# Fitting a nanobody to an EndoU domain

How does a binder grip a surface where oily and polar groups sit side by side? This site on an EndoU domain-containing protein mixes leucine and tyrosine with amides and acids, across helices and loops. Covering the oily groups can favor binding, but burying a polar group without a partner has a cost. All structures and binding outcomes here come from computer prediction, not measurement.

Target sequence: MAEPNSYVDIIPLEISQHILYGDGSGSGGHMWPGQQGKSVFPQSWGADKIIHHIGDIATCPKTTWYVQTGSGETYTRRGDPAKWVAFEVRGGVRIRVIYQPAIGKVITAFPDDTPMPSLKKI

Starting nanobody: QVQLQESGGGLVQAGGSLRLSCAASGTSVSTNASGWYRQAPGKERELVAGIFTVGVTMYADSVKGRFTISRDNAKNTVYLQMNSLKPEDTAVYYCAVHDLRKVGYRYGYTYWGQGTQVTVSS

Here is the predicted structure of the unmutated complex.
Amino acid sequence: MAEPNSYVDIIPLEISQHILYGDGSGSGGHMWPGQQGKSVFPQSWGADKIIHHIGDIATCPKTTWYVQTGSGETYTRRGDPAKWVAFEVRGGVRIRVIYQPAIGKVITAFPDDTPMPSLKKI
Amino acid sequence: QVQLQESGGGLVQAGGSLRLSCAASGTSVSTNASGWYRQAPGKERELVAGIFTVGVTMYADSVKGRFTISRDNAKNTVYLQMNSLKPEDTAVYYCAVHDLRKVGYRYGYTYWGQGTQVTVSS
Repeated sequence: MAEPNSYVDIIPLEISQHILYGDGSGSGGHMWPGQQGKSVFPQSWGADKIIHHIGDIATCPKTTWYVQTGSGETYTRRGDPAKWVAFEVRGGVRIRVIYQPAIGKVITAFPDDTPMPSLKKI
Repeated sequence: QVQLQESGGGLVQAGGSLRLSCAASGTSVSTNASGWYRQAPGKERELVAGIFTVGVTMYADSVKGRFTISRDNAKNTVYLQMNSLKPEDTAVYYCAVHDLRKVGYRYGYTYWGQGTQVTVSS
């Protein structure tokens, strides 16, 4: 299993902190046991496995990306970096990954098996 | 006002050791992720080692087994112990504290030290 740092270029340290352990405000924290109200990765997954699966989704050529903000380009009309989202299964878990192509970074990720929203495919 | 004061850099022979220190004020190393980064001439700045709020650490592949990040919460200080130094470790080393509060964009706010030169002679 790759160490969490093997994807540091696309998943910065502060994003890994947010996803795994949260940011002190109640946001993030999806590593078991998770913060209250958060979807939680399986208890058997360590930090390195969580980051590996997110990094694999974000770098896999077959990943399907959808528009979360903007119109499919790298910036919104207002000039903000656009957000793209993927919903991919790894290890039996459907994972939502939010990515900003203008910056080249994952913003957040968490388990998400809620009904797929109607989003424009990239 | 946040200040990060780095110390401990210098000139050392290949195979030698150095210990870098980063004393923080105005921000907390116990409630934020912290890291050591380095930048060699003509290269982009890269993460060397990180430490999460829960104390879990991560390392660049190039330094695993040779470098150790640690912190002292009572002194609000982050350390990097660098052993078995190689000429390719020559760089300016920067301490960073990643303030996890949301500031404008999704990712947090990063405070940087001024940098300390590490030069490893062959």

Numbering runs sequentially along each chain, not by an antibody scheme. Residues belong to the nanobody unless marked as the target's, and CDR1 to CDR3 are its binding loops. Each step is compared with the current lead, initially the starting nanobody.

## 1. Phe52 and Met58

In CDR2, Phe52 rests against target Leu13, Ser16, Gln17 and Tyr21, and Met58 against target Pro4, Asn5 and Leu13. Would Phe52 to Lys with Met58 to Tyr make the binder better?

Probably not; it looks far worse, with no reliable binding pose. A charged lysine may suit the ring's partly oily surroundings poorly, though Tyr58 could also be responsible.

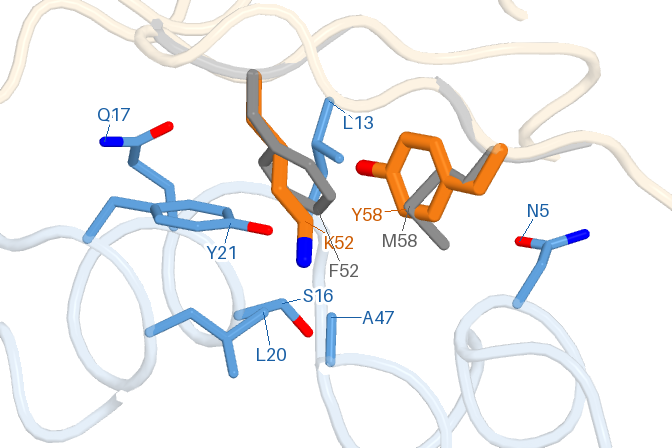
Phe52 to Lys and Met58 to Tyr on the earlier pose near target Leu13 and Tyr21, with old side chains gray, new ones orange and target residues blue. Only one of the repeated predictions is pictured each time, with dashes for its possible hydrogen bonds; the description keeps to bonds found in a majority of the models.

## 2. Gly50, Phe52 and Val54

Gly50 grazes target Leu13, while Val54 joins Phe52 against target Tyr21. Should the combination of Gly50 to Val, Phe52 to Lys and Val54 to Tyr be avoided?

Yes, predicted binding drops sharply, and the model cannot place the nanobody with confidence. Lys52 recurs in a poor result, but its companions both add bulk and may contribute.

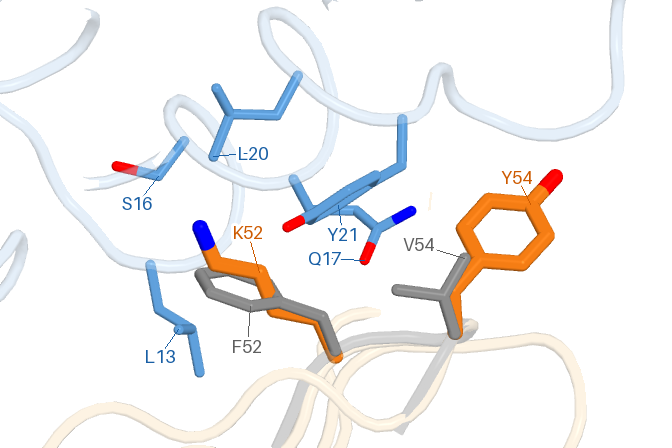
Phe52 to Lys and Val54 to Tyr on the earlier pose, near target Gln17 and Tyr21.

## 3. Gly35, Val54 and Tyr59

Gly35 in CDR1 brushes target Leu13, Val54 meets target Tyr21, and Tyr59 makes a backbone hydrogen bond to target Asn5. In the model, do Gly35 to Met, Val54 to Ala and Tyr59 to His tighten or loosen the complex?

They loosen the modelled complex greatly, leaving no dependable pose. Methionine may crowd the space at glycine, and alanine offers less surface for packing.

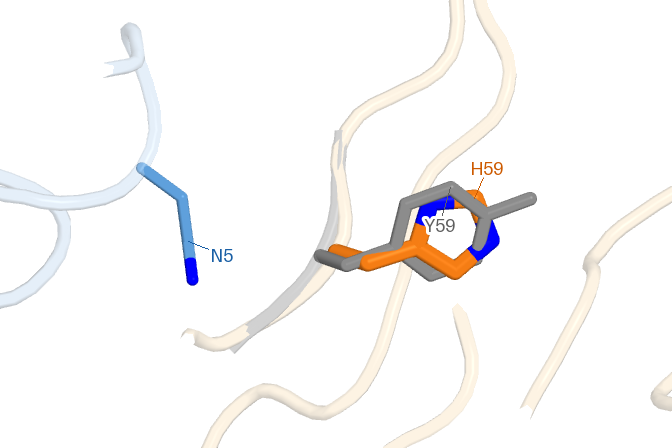
Tyr59 to His on the earlier pose, beside target Asn5.

## 4. Ser34, Val54 and Leu100

Ser34 lightly touches target Leu13, Val54 contacts target Tyr21, and Leu100 in CDR3 lies against target Glu14, Gln17 and Asp23. Would one anticipate a fall in predicted binding from Ser34 to Phe, Val54 to Ile and Leu100 to Ile?

Yes, predicted binding is much weaker, and the pose is uncertain. All three new residues are hydrophobic, so the trouble may lie in size or shape.

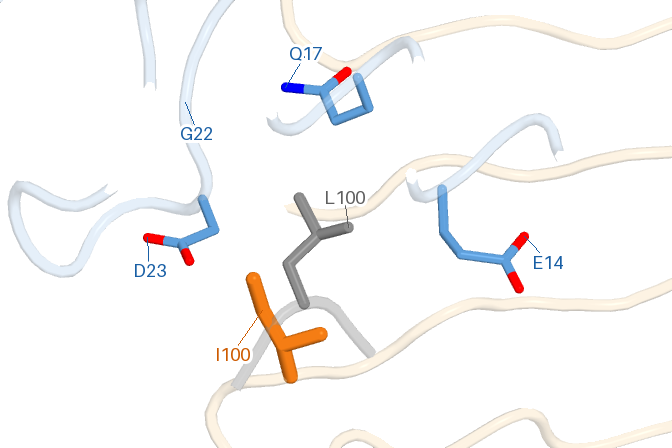
Leu100 to Ile on the earlier pose, near target Glu14, Gln17 and Asp23.

## 5. Tyr59 and Arg106

Tyr59 bonds to target Asn5 through its backbone, while Arg106 in CDR3 has no stable target contact. Briefly, what do Tyr59 to Gln and Arg106 to Pro do to predicted binding?

They improve it, and this variant becomes the current lead. Gln59 only skims target Pro4 and Asn5, and Pro106 has no steady partner. Framework Leu47 gains packing against target Leu13, while His98 loses a hydrogen bond to target Glu14. The nanobody may settle differently, but the contacts do not clearly explain the gain.

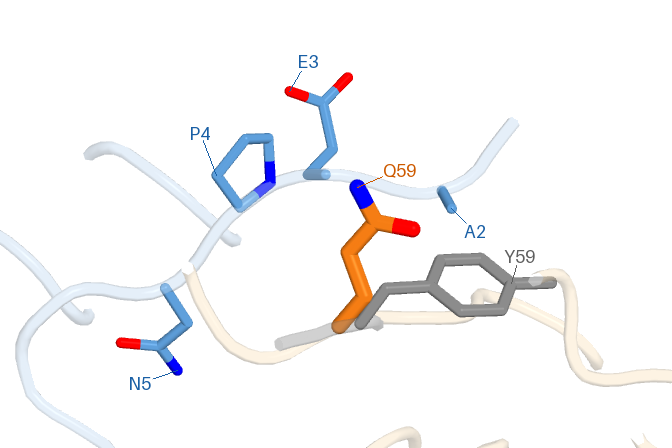
Tyr59 to Gln near target Pro4 and Asn5.

## 6. Gly35, Gly50 and Phe52

Both glycines graze target Leu13, which Phe52 also covers. If we introduce Gly35 to Gln, Gly50 to Tyr and Phe52 to Leu, should we expect improvement?

No, expect a steep decline, with no trustworthy pose. Leucine keeps position 52 oily but lacks the flat ring, and the glycine sites may have little room to spare.

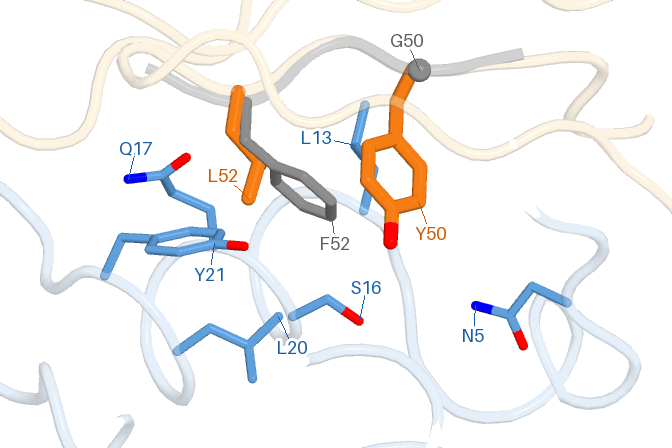
Phe52 to Leu and Gly50 to Tyr on the earlier pose, near target Leu13 and Tyr21.

## 7. Val56 and Leu100

Val56 in CDR2 leans on target Tyr21, and Leu100 on target Gln17 and Asp23. Would Val56 to Thr with Leu100 to Gln make the binder better?

Probably not; it looks much worse, and no convincing complex emerges. Both mutations put polar groups at packing positions, where they may shed water without finding a partner.

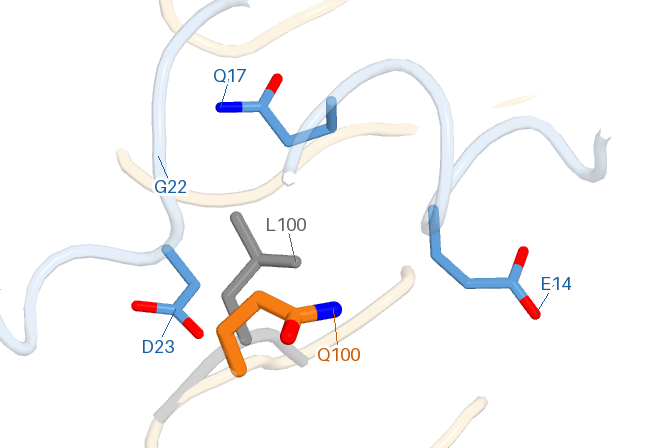
Leu100 to Gln on the earlier pose, near target Gln17 and Asp23.

## 8. Ala33 and Thr57

Ala33 in CDR1 nestles against target Leu13 and Gln17, while Thr57 has no lasting target contact. Should Ala33 to Leu with Thr57 to Tyr be avoided?

Yes, predicted binding falls steeply, and the placement is unreliable. Leucine may overfill the space against the target helix, although Tyr57 is not cleared.

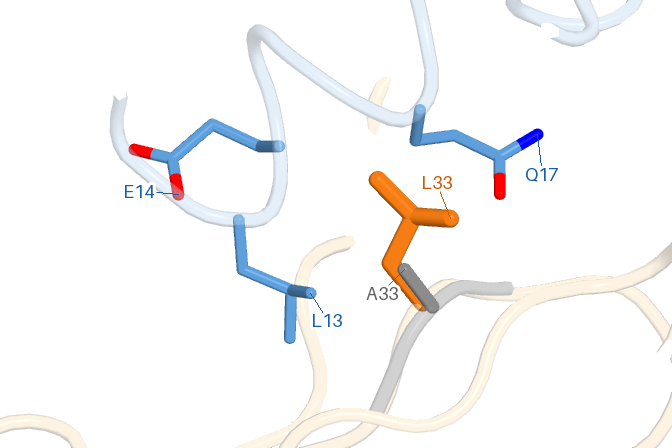
Ala33 to Leu on the earlier pose, near target Leu13 and Gln17.

## 9. Met58 and Tyr105

Met58 contacts target Asn5 and Leu13, while Tyr105 in CDR3 has no steady partner. In the model, do Met58 to Phe and Tyr105 to Phe tighten or loosen the complex?

They loosen the modelled complex severely, and no pose is credible. Together with step 1, this suggests that a rigid ring fits position 58 less well than flexible methionine, though neither step isolates it.

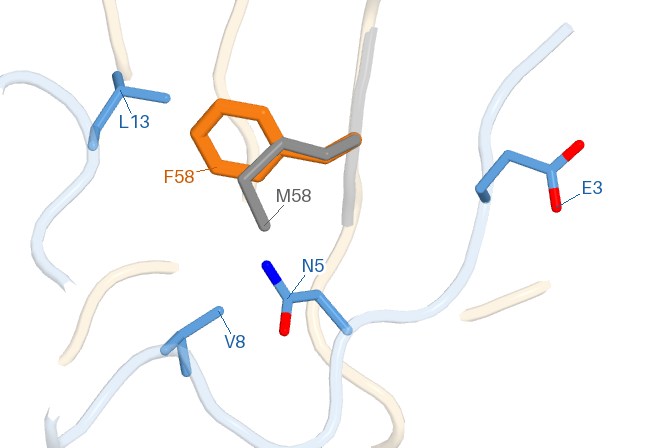
Met58 to Phe on the earlier pose, near target Asn5, Val8 and Leu13.

## 10. Met58 and His98

Met58 and CDR3's His98 both touch target Leu13, and His98 also meets target Glu14. Would one anticipate a fall in predicted binding from Met58 to Glu with His98 to Trp?

Yes, binding is predicted to be far weaker, without a settled pose. Glutamate may bury a charge beside the target's leucine, and tryptophan may be too large.

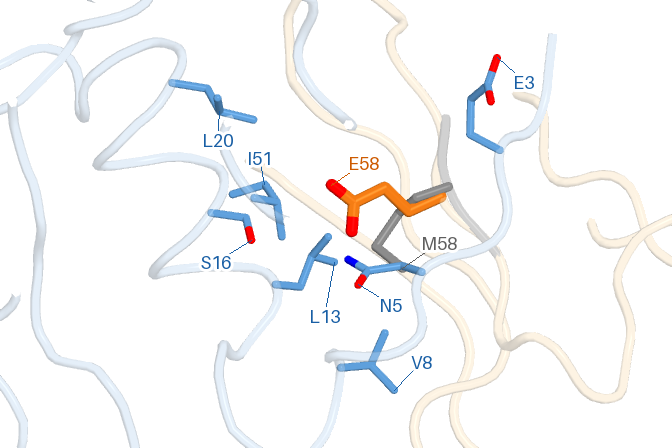
Met58 to Glu on the earlier pose, near target Asn5, Val8 and Leu13.

## 11. Tyr105 and Tyr107

In CDR3, Tyr105 makes no stable contact and Tyr107 just reaches target Gln100. Briefly, how do Tyr105 to Arg and Tyr107 to Lys affect predicted binding?

They improve it, and both join the current lead. Neither new residue steadily touches the target, so contacts offer no explanation. Added positive charge or an altered loop shape might help indirectly.

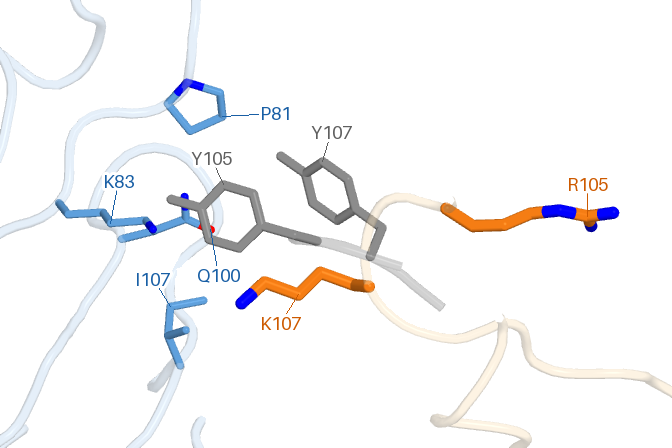
Tyr105 to Arg and Tyr107 to Lys, with target Pro81, Lys83, Gln100 and Ile107.

## 12. Val54, His98 and Arg101

Val54 rests on target Tyr21. His98 contacts target Leu13 and Glu14, again hydrogen bonding to the latter, and Arg101 grazes target Asp23. If we introduce Val54 to Ser, His98 to Leu and Arg101 to Lys, should we expect improvement?

Yes, improvement is expected, and all three enter the current lead. Ser54 keeps the packing on target Tyr21 and adds a hydrogen bond to it. Leu98 lies against target Glu14 without one, and Lys101 has no steady contact.

Elsewhere, Phe52 reaches target Leu20, Ala60 meets target Val8, and Asp61 hydrogen bonds to target Asn5, while Gln59 loses a backbone bond to that residue. The new contacts plausibly outweigh the losses, but no single mutation can take the credit.

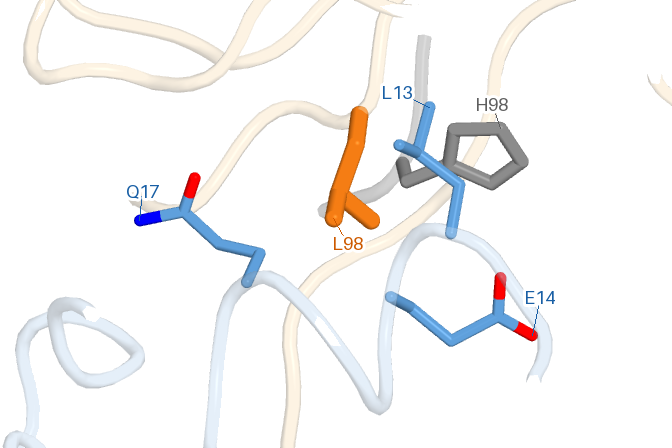
His98 to Leu near target Leu13, Glu14 and Gln17.

## 13. Thr53 and Gln59

Thr53 in CDR2 packs against target Gln17 and hydrogen bonds to it through both backbone and side chain. Gln59 brushes target Ser6. Would Thr53 to Pro with Gln59 to Thr make the binder better?

Probably not; it looks far worse, with no reliable pose. Proline has neither a backbone NH nor a hydroxyl, so it likely disrupts the bonding to target Gln17.

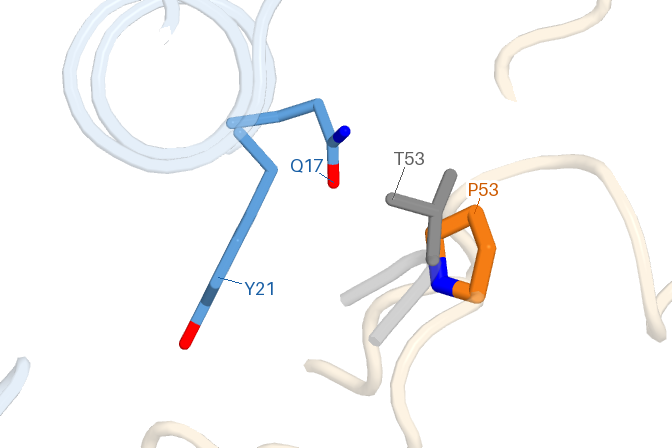
Thr53 to Pro on the earlier pose, near target Gln17 and Tyr21.

## 14. Ser54, Val56 and Gln59

Ser54 bonds to target Tyr21, Val56 leans on that ring, and Gln59 skims target Ser6. Should the combination of Ser54 to Val, Val56 to Ile and Gln59 to Tyr be avoided?

Yes, predicted binding drops heavily. Val54 packs without the hydrogen bond, Ile56 only grazes target Tyr21 and Ala47, and Tyr59 hardly reaches target Val8. Ala60 loses its packing on target Val8, and Asp61 and Lys64 lose bonds to the backbone of target Ser6 and Pro4. Changes in CDR2 appear to unsettle the neighboring framework.

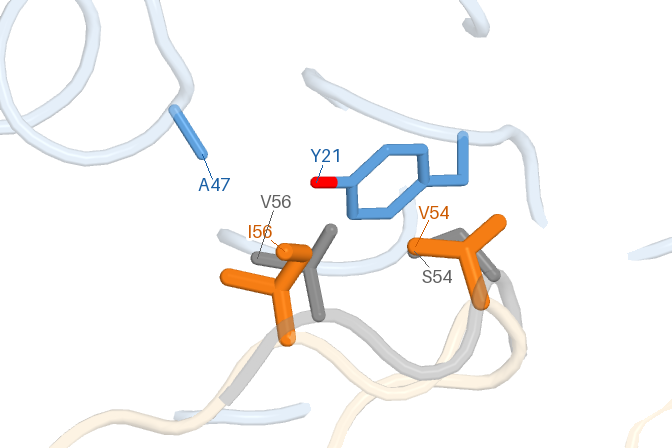
Ser54 to Val and Val56 to Ile near target Tyr21 and Ala47.

## 15. Ala33 and Leu98

Ala33 sits against target Gln17, and Leu98 against target Glu14. In the model, do Ala33 to Gly and Leu98 to Tyr tighten or loosen the complex?

They loosen the modelled complex greatly, and the pose becomes uncertain. Glycine removes a packing methyl group, while tyrosine, like tryptophan in step 10, may be too bulky at 98.

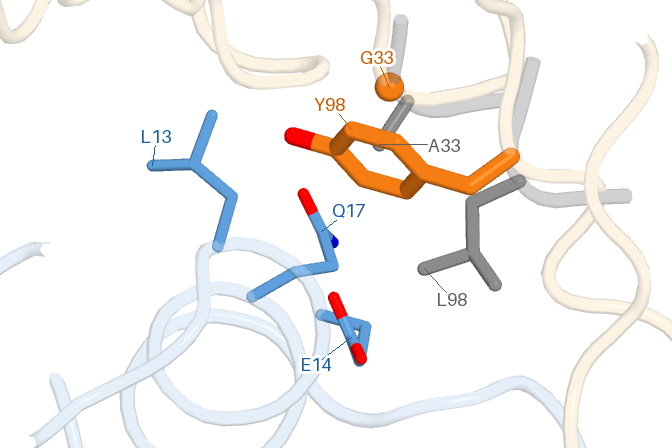
Leu98 to Tyr and Ala33 to Gly near target Leu13, Glu14 and Gln17.

## 16. Thr53 and Ser54

Thr53 packs and hydrogen bonds with target Gln17, as Ser54 does with target Tyr21. Would one anticipate a fall in predicted binding from Thr53 to Ser with Ser54 to Val?

Yes, predicted binding is weaker, though the drop is less severe than in step 15. Ser53 keeps the hydrogen bonds but loses the packing, and Val54 does the reverse. Each position seems to benefit from doing both jobs.

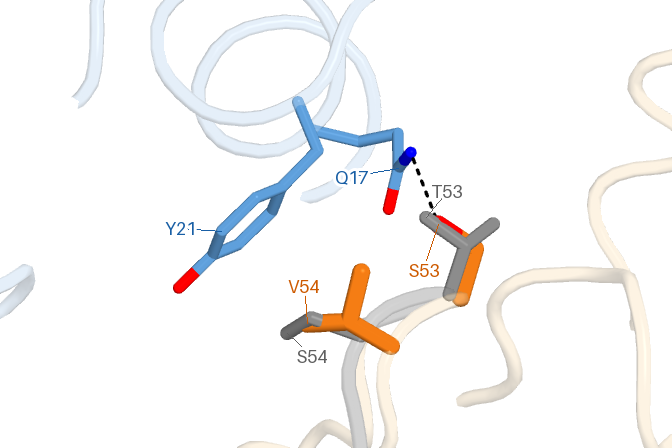
Thr53 to Ser and Ser54 to Val beside target Gln17 and Tyr21.

## 17. Phe52 and Leu100

Phe52 spans target Leu13, Ser16, Gln17, Leu20 and Tyr21, and Leu100 meets target Asp23. Briefly, what do Phe52 to Val and Leu100 to Phe do to predicted binding?

They impair it badly, leaving no dependable pose. Valine is probably too short to cover the same stretch of helix, and a ring at 100 may add a poor fit.

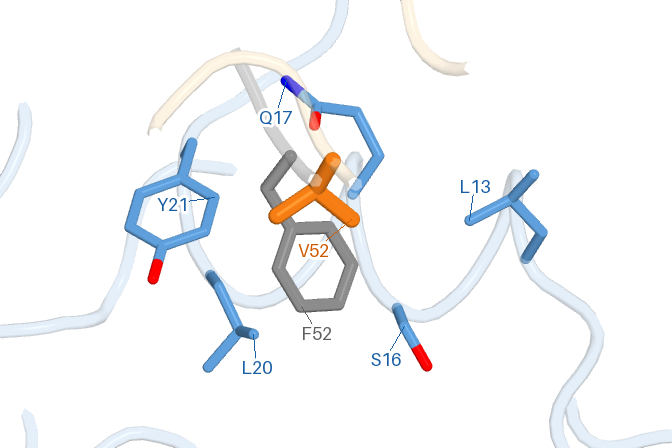
Phe52 to Val near target Leu13, Gln17, Leu20 and Tyr21.

## 18. Thr53, Ser54 and Leu100

Thr53, Ser54 and Leu100 engage target Gln17, Tyr21 and Asp23, respectively. If we introduce Thr53 to Ser, Ser54 to Thr and Leu100 to Ala, should we expect improvement?

No, expect a large decline. Ser53 again bonds without packing, and Ala100 scarcely reaches target Asp23. Thr54 packs on target Tyr21 but makes no hydrogen bond, perhaps because branching misdirects its hydroxyl. Ala60 and Asp61 also lose their hold on target Val8 and Asn5.

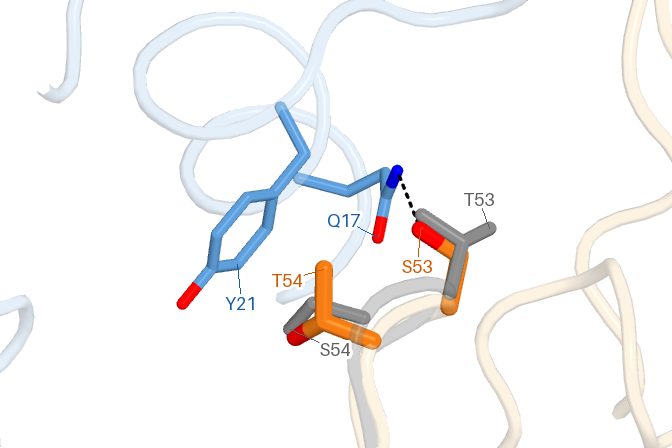
Thr53 to Ser and Ser54 to Thr beside target Gln17 and Tyr21.

## The resulting design

The best design is the lead from step 12, carrying the mutations of steps 5, 11 and 12. It is predicted to bind far better than the starting nanobody, with a confidently modelled interface.

Final nanobody: QVQLQESGGGLVQAGGSLRLSCAASGTSVSTNASGWYRQAPGKERELVAGIFTSGVTMQADSVKGRFTISRDNAKNTVYLQMNSLKPEDTAVYYCAVLDLKKVGRPKGYTYWGQGTQVTVSS

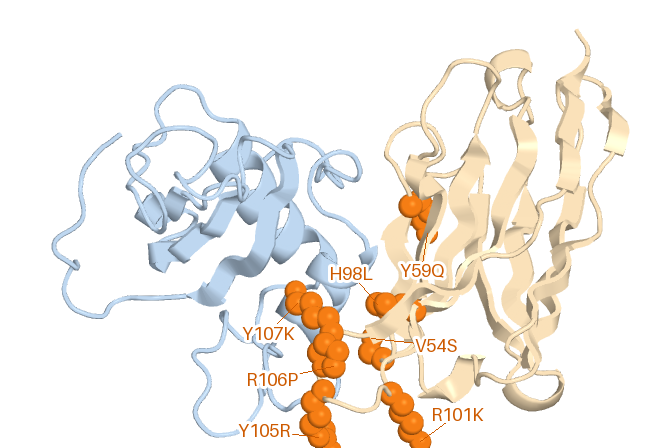
The whole final complex, with the target pale blue, the nanobody pale orange and side chains that differ from the start as orange spheres.

## What this target wants

Every step combines mutations, so preferences at single positions are inferences. The predictions favor a broad aromatic side chain, Phe52, across the target helix from Leu13 to Tyr21. Beside it, they favor small hydroxyl residues that both pack and hydrogen bond: Thr53 for target Gln17 and Ser54 for target Tyr21.

Around that core, they favor nonpolar side chains of fitting size: Ala33 on target Gln17, Val56 on target Tyr21, Met58 on target Leu13, Leu98 on target Glu14 and Leu100 on target Asp23. The framework helps too. Leu47 and Ala60 cover target Val8, while polar Asp61 and Lys64 bond to the target loop from Pro4 to Ser6. Gln59 and the CDR3 run of Lys101, Arg105, Pro106 and Lys107 accompany the predicted gains with little direct contact.

The predictions argue against added bulk at 33, 34, 35 and 50, charge at 52 or 58, large rings at 58, 98 or 100, proline at 53, and smaller replacements for Phe52 or Leu100.